# Reshaping a nanobody interface against an SCP2 domain

Target, an SCP2 sterol-binding domain-containing protein from Rhodobacterales: MSDIITDAVETMNRKIAGRSFDYKVRFELPGEGVFVVDENGARIADEAGDVTLKAKPKVFAAIADGSQNPAAAVMLGKLKISGDMSLALKIGALFG

Starting binder, a 124-residue nanobody: DVQLVESGGGLVHPGGSLRLSCAASGRSFEADIRGWFRQAPGKDREFVAAIFSADGRTYYADSVQGRFTISRDNDKNSVYLQMNSLKPEDTAVYYCAAGSLGNPEPEENDANYWGRGTQVTVSS

Here is the predicted structure of the unmutated complex.
Amino acid sequence: MSDIITDAVETMNRKIAGRSFDYKVRFELPGEGVFVVDENGARIADEAGDVTLKAKPKVFAAIADGSQNPAAAVMLGKLKISGDMSLALKIGALFG
Amino acid sequence: DVQLVESGGGLVHPGGSLRLSCAASGRSFEADIRGWFRQAPGKDREFVAAIFSADGRTYYADSVQGRFTISRDNDKNSVYLQMNSLKPEDTAVYYCAAGSLGNPEPEENDANYWGRGTQVTVSS
């Protein structure tokens, strides 16, 4: 139903083009859905991952375009992270 | 109870330096991220700097990059903000903050810890 998840998956695939992943990231976008990123790229799926990132779509978009600092988002409660925290920090590097 | 207590604020001329400290009071305090925000009169609170416990990675707002340095002393449950080359636009109340990353509860849960703030004034 939501084009937001489709757009997020397409955007993530562009950002990770040519990179290798050996872990799985679950992205939860409340009200829109769930997608995952792994060695096969980003895709719409409701699967468990090694780390989960939860935020509203506009928060992910702002982090991706550099207008929202990801550490600030965590401290403000706009971004929630669960699972392997060392992987979460590696994912932050993809946006920066 | 855990309380964050800031110190080190004050009045300084442009180009000067200040070092802010933030101590956590209370038993068994651990946080995944610690950092600083600031709020100038009539403006929204804005991010300044943060440090992660897992690997010590630091993040800075663009406006302070290269001038401010965040550091930590885990033995004292403290974080510090070294502020160099201060400018009038750095004038604000500076707040220490701390939080945990792995919260599986509803997304509107803002159970992070905040200090009461310390005033920094940069004036010629």

The site on the target comprises Asn69, a helix carrying Ala71 to Leu76, a strand from Lys80 to Ser82, Gly83 in a loop, and helical Met85 and Leu89. Numbering is sequential along each chain, with no antibody scheme. Every structure and binding effect here is computed, and none has been measured.

At the start, the binder's Ile33, Phe37, Phe47, Tyr59 and Trp114 cover the first target helix. Its CDR2 reaches target Leu89, and Leu101 in CDR3 rests against target Val74, Ile81 and Met85.

## CDR1, CDR3 and the target's Met75 helix

The first candidate combines Asp32Phe in CDR1 with Pro104Arg and Glu107Val in CDR3. The thing to know about this set is that it is predicted to strengthen the interaction. Phe32 lies against target Val74, where aspartate had no lasting contact. Val107 forms a main-chain hydrogen bond with target Gly83, while position 104 still has no steady partner.

The binder also shifts: Glu108 meets target Ser82, Asn109 engages target Leu79 and Lys80, and Leu101 leaves target Val74 and Ile81. Added nonpolar packing and backbone pairing plausibly explain the gain, though no single substitution can take the credit. All three are carried forward.

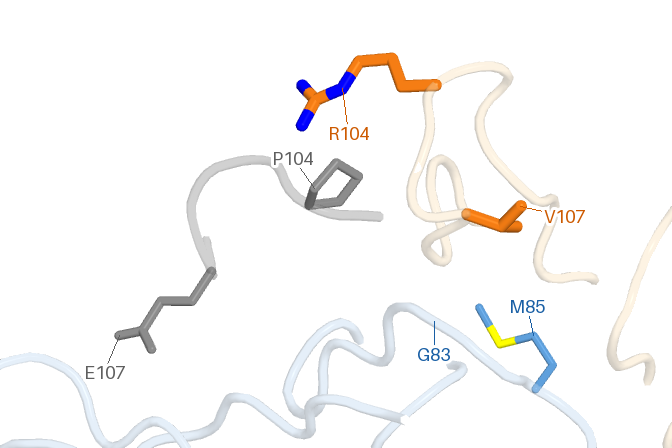
Glu107Val and Pro104Arg with target Gly83 and Met85, the old binder laid onto the new pose, with old side chains gray, new ones orange and target residues blue. Dashes in these pictures mark polar contacts in a single prediction; only those that persist from model to model count as bonds in the text.

Asn112Leu, in CDR3, is classed as affinity-reducing by the prediction. Leucine leans on target Met75 just as asparagine does, but Phe37 loses target Ala72, Val107 its bond to target Gly83, and Glu108 its contact with target Ser82. The larger side chain may unseat the rest of the loop, so Asn112 stays.

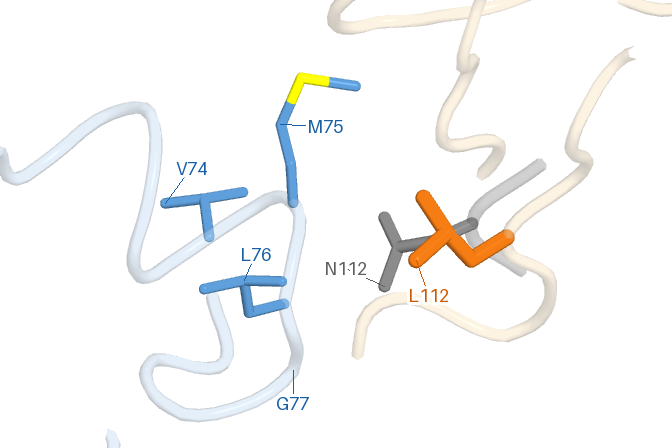
Asn112Leu beside target Val74, Met75, Leu76 and Gly77.

Relative to the best design so far, Ile33Glu greatly weakens the predicted association. Ile33, in CDR1, sits on target Ala71 and Met75, and with glutamate no reliable binding arrangement emerges. Those nonpolar side chains probably cannot compensate for stripping water from a carboxylate.

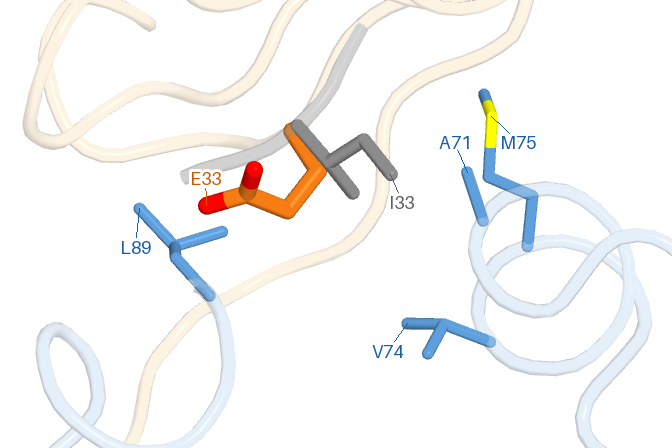
Ile33Glu laid onto the earlier pose, with target Ala71, Val74, Met75 and Leu89.

The complex bearing Ile33Tyr and Leu101Ile is expected to be far looser than with the best design so far. The original residues cover target Ala71, Met75 and Met85, but this candidate cannot be placed with confidence. Tyrosine may be too bulky against the helix, although the change at 101 could also contribute.

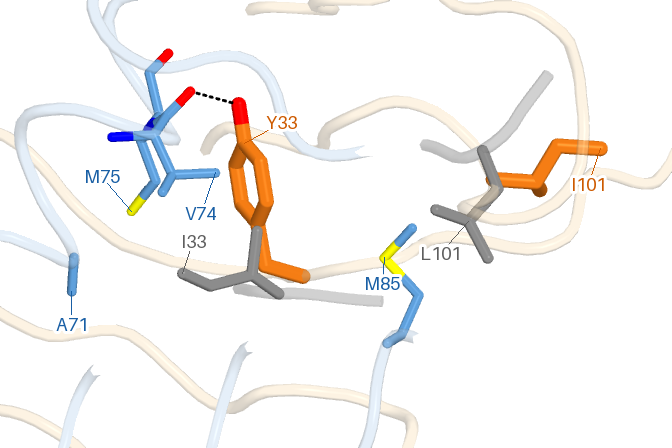
Ile33Tyr and Leu101Ile with target Ala71, Val74, Met75 and Met85.

With Phe32Asp and Arg34His, interaction with the target is predicted to be disfavoured. The restored aspartate gives up target Val74 and only grazes Met85, while either residue at 34 just brushes target Met75. The binder shifts, returning Leu101 to target Val74 and Ile81 and breaking the CDR3 hydrogen bonds to target Gly83 and Leu79. This partial reversal suggests that Phe32 supports the newer pose, though His34 is not tested separately.

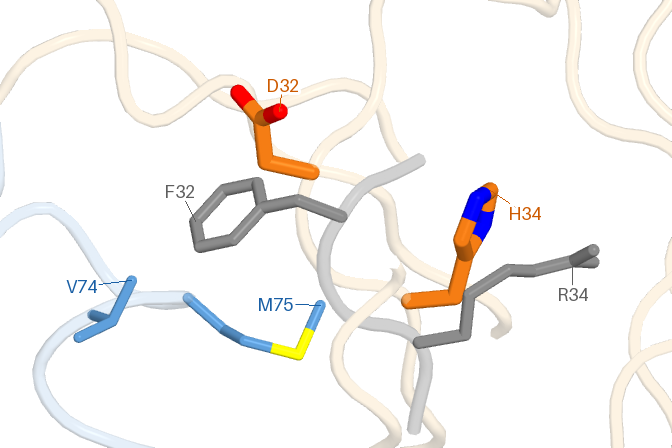
Phe32Asp and Arg34His with target Val74 and Met75.

The candidate with Gly99Val and Asn112Thr probably binds better, going by the prediction. Val99 adds a side chain against target Met75, where glycine made no steady contact, and Thr112 hydrogen-bonds to that methionine's backbone. Phe32 gains target Ile81, and Ile33 and Asn109 gain target Val74, although Ile33 lets go of Ala71.

Valine seems to fill spare room beside the helix, and threonine offers a compact polar group that leucine at 112 lacked. Their shares of the gain are unknown, and both are kept.

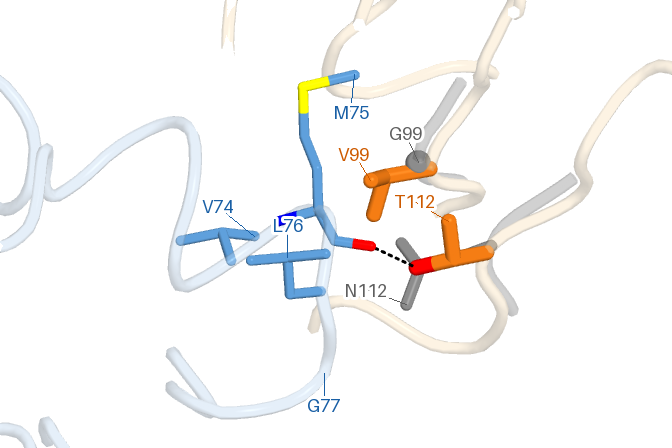
Asn112Thr and Gly99Val with target Val74, Met75, Leu76 and Gly77.

## CDR2 and the target's Leu89

Arg57Phe and Tyr59Arg in CDR2 come with Pro106Thr in CDR3. What matters about this trio is that it severely weakens the modelled interaction. Beforehand, Arg57 only skims target Leu89, Pro106 skims target Ser82 and Gly83, and Tyr59 has no steady partner. The candidate has no trustworthy pose, and such light contacts do not explain so large a loss.

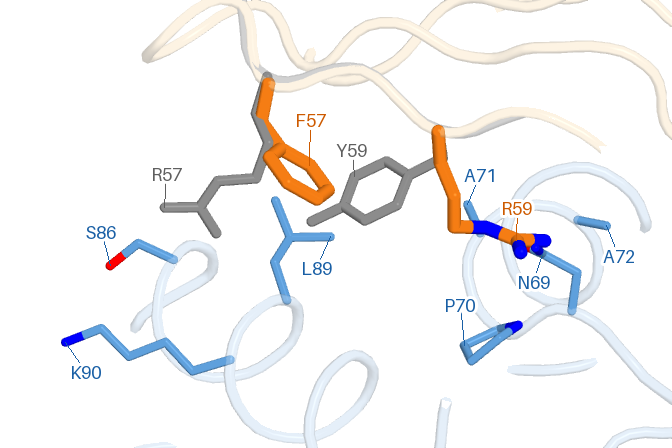
Tyr59Arg and Arg57Phe laid onto the earlier pose, with target residues including Asn69, Ala71 and Leu89.

For Phe52Leu with Gly102Val, the computed verdict is affinity-enhancing. Leu52 keeps the contact that phenylalanine made with target Leu89, and position 102 has no lasting contact either way. Elsewhere, Ile33 recovers target Ala71 and Pro106 settles on target Gly83. A smaller hydrophobe at 52 might let the binder sit closer, or valine might restrain CDR3. Both substitutions join the best design so far.

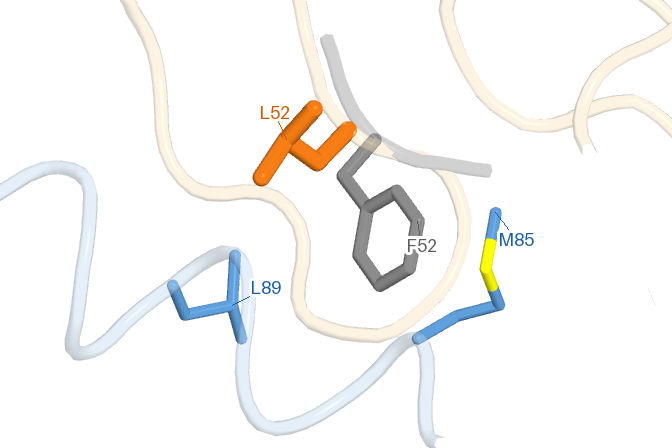
Phe52Leu with target Met85 and Leu89.

## Around the target's strand and Met85

Compared with the best design so far, Ala31Ile plus Asp110Leu weakens the computed association. Position 31 remains without a steady partner. Leu110 reaches target Met85, which aspartate did not, and Glu108 now touches it too. However, Phe32 loses target Val74 and Ile81, and Leu52 loses target Leu89. The new hydrophobic contact apparently comes at the cost of more useful ones.

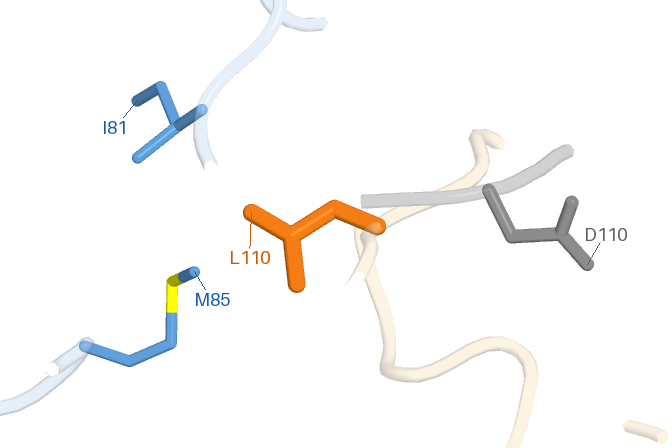
Asp110Leu with target Ile81 and Met85.

The complex carrying Glu105Gly and Glu108Asn is modelled as likely looser. Glu108 lies along target Lys80 and Ser82, and asparagine holds neither, while position 105 has no steady contact before or after. Hydrogen bonds from Arg57 to target Leu89 and from Asn109 to target Ile81 also go. Removing a negative charge near the lysine may matter, as may the flexibility glycine adds.

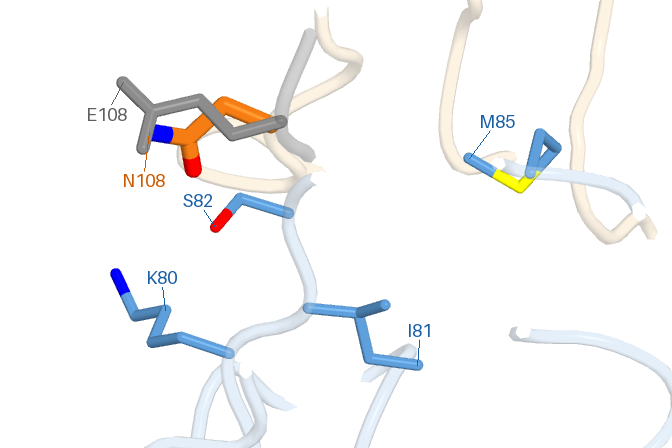
Glu108Asn with target Lys80, Ile81, Ser82 and Met85.

Under Leu101Ile alone, binding is expected to be disfavoured. Leucine touches target Met85 and isoleucine does not. Pro106 also loses target Gly83, and Asn109 loses target Val74. The two side chains are isomers, so shape is the likely cause: branching next to the backbone may keep isoleucine from reaching the methionine. The drop is milder than when it came with Ile33Tyr, hinting that tyrosine added harm, although the parent designs differ.

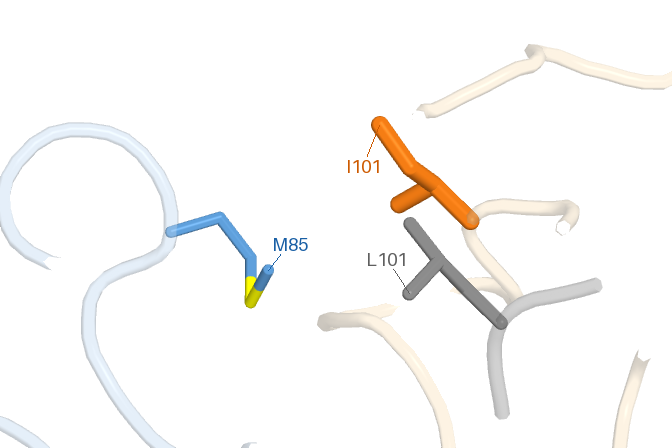
Leu101Ile with target Met85.

The candidate pairing Glu108Asn with Asp110Leu is predicted to bind much worse. Asn108 gives up target Lys80 and keeps only a glancing contact with Ser82. Leu110 again finds target Met85, and again Phe32 loses target Val74 and Ile81 while Leu52 loses Leu89. Seeing the same losses with a different companion substitution points to Leu110 as their source.

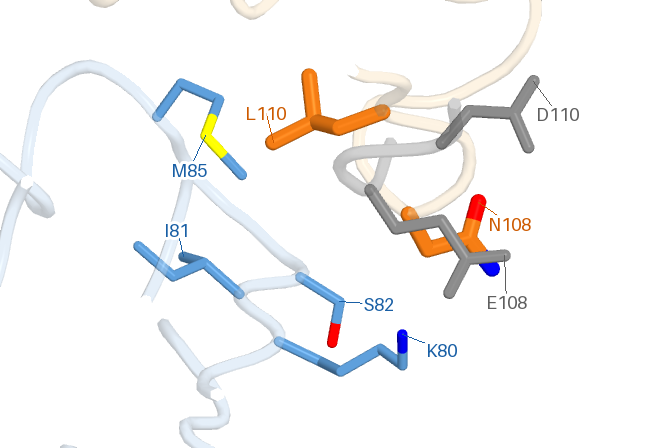
Glu108Asn and Asp110Leu with target Lys80, Ile81, Ser82 and Met85.

## Across the target's helices and strand

The point about Gly35Ser with Leu52Ser is that the pair sharply weakens the predicted interaction. Gly35 lies at the edge of target Met75 and Leu52 covers target Leu89, but with the serines no dependable pose is found. Serine at 52 removes the nonpolar surface that both phenylalanine and leucine supply, and a side chain at 35 may crowd the interface. Either could be responsible.

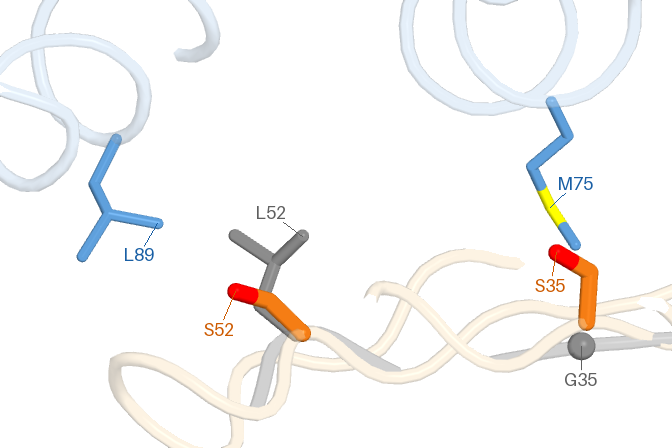
Leu52Ser and Gly35Ser laid onto the earlier pose, with target Met75 and Leu89.

Glu108Pro is computed to be affinity-reducing. Glutamate rests on target Lys80 and Ser82, whereas proline hardly reaches the lysine. Its neighbours suffer too: Pro106 loses target Ser82, Val107 its bond to target Gly83, and Asn109 its contact with target Val74. Besides removing the charge, the ring probably restricts a backbone that needs to follow the target strand.

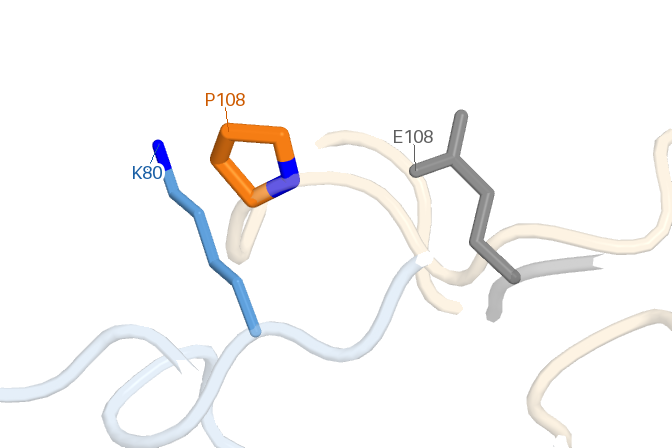
Glu108Pro with target Lys80, the old binder laid onto the new pose.

Against the best design so far, Gly35Asn plus Val99Ile greatly weakens the modelled association. Val99 fits against target Val74 and Met75, with Gly35 close to the same methionine. The candidate yields no convincing placement. Both substitutions add bulk at one spot, so overcrowding is a reasonable guess.

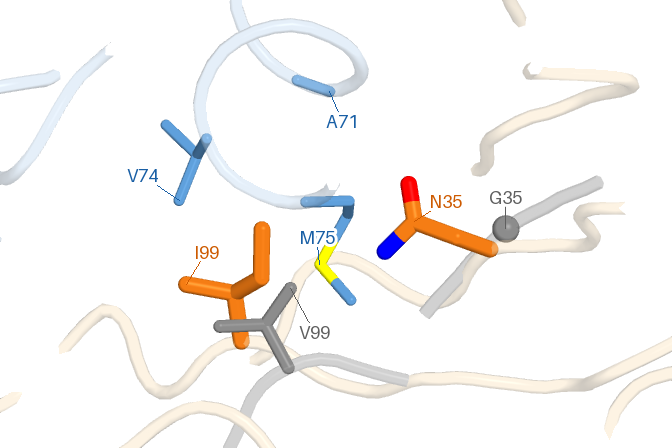
Val99Ile and Gly35Asn with target Ala71, Val74 and Met75.

The complex with Ile33Leu, Ser53Val and Glu108Asn is predicted to be looser. Leu33 preserves the packing on target Ala71, Val74 and Met75, and position 53 has no steady contact in either form. Asn108 leaves target Lys80 and only brushes Ile81 and Ser82, while Phe32 and Asn109 lose target Val74. Every candidate containing Glu108Asn has fared worse, which makes it a suspect, but it is never tested alone.

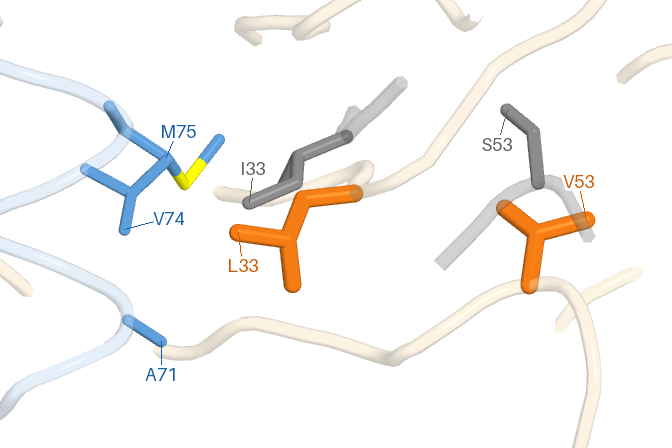
Ile33Leu and Ser53Val with target Ala71, Val74 and Met75.

With Leu101Tyr and Val107Thr, the interaction is expected to be strongly disfavoured. Both original residues press on target Met85, and Val107 also pairs its backbone with target Gly83. No credible pose remains after the change. Threonine could in principle keep that backbone bond, so a bulky ring or new hydroxyls around the methionine are likelier causes.

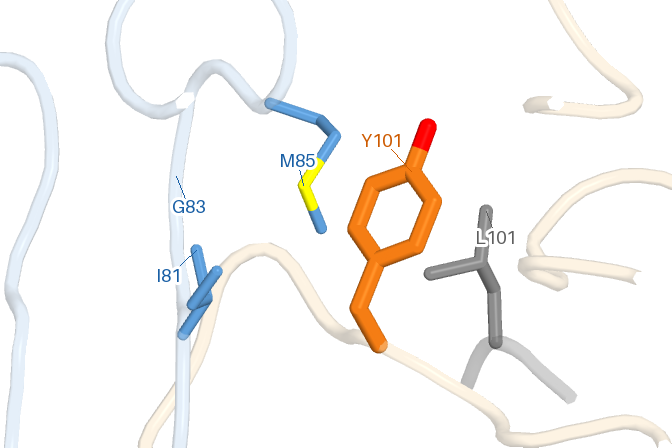
Leu101Tyr with target Ile81, Gly83 and Met85.

The Asn109Val candidate probably binds better, as modelled. Asparagine touches target Val74 and Lys80, and its side chain hydrogen-bonds to the backbone of target Leu79 and Ile81. Valine gives up those side-chain bonds and the lysine contact, keeps the main-chain bond to Ile81, and packs against both Val74 and Ile81. Pro106 loses target Ser82.

Since this substitution comes alone, the gain belongs to it, and it is kept. Burying a nonpolar, strand-favouring residue here seems to be worth more than the amide's hydrogen bonds.

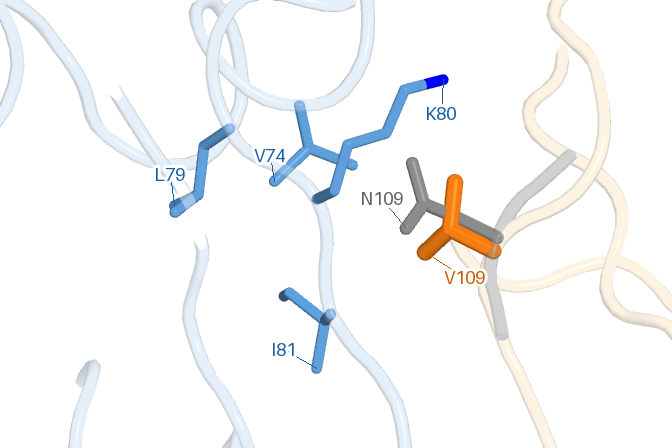
Asn109Val with target Val74, Leu79, Lys80 and Ile81.

## The whole interface

The best design overall carries Asp32Phe, Phe52Leu, Gly99Val, Gly102Val, Pro104Arg, Glu107Val, Asn109Val and Asn112Thr. It is predicted to bind far better than the start, with moderate confidence in the modelled interface.

Its sequence: DVQLVESGGGLVHPGGSLRLSCAASGRSFEAFIRGWFRQAPGKDREFVAAILSADGRTYYADSVQGRFTISRDNDKNSVYLQMNSLKPEDTAVYYCAAVSLVNREPVEVDATYWGRGTQVTVSS

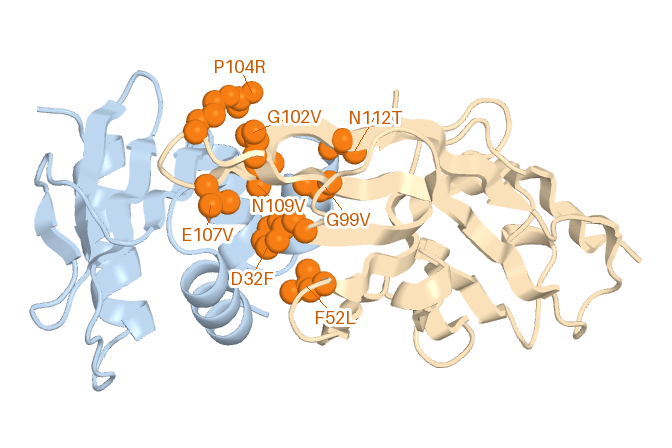
The final complex, with the target pale blue, the binder pale orange and side chains that differ from the start as orange spheres.

The predictions favour a close-fitting nonpolar surface over the target's helices. The binder's Ile33 and Val99 cover target Val74 and Met75, while framework Phe37, Phe47 and Trp114 take in target Ala72 and Leu76. Aromatic Phe32 spans target Val74, Ile81, Met85 and Leu89. Leucines suit binder positions 52 and 101, against target Leu89 and Met85 respectively, and threonine at 112 supplies a hydrogen bond to the target's Met75 backbone.

Along the target strand, they favour valines at binder positions 107 and 109, with main-chain bonds to target Gly83 and Ile81, and glutamate retained between them.

They disfavour glutamate at binder position 33, isoleucine at 101, proline at 108 and leucine at 112. On the weaker evidence of combined substitutions, they also argue against extra bulk at 33, 35, 99 or 101, polar replacements at 32, 52 or 107, and a leucine at 110 that gains one contact while displacing others.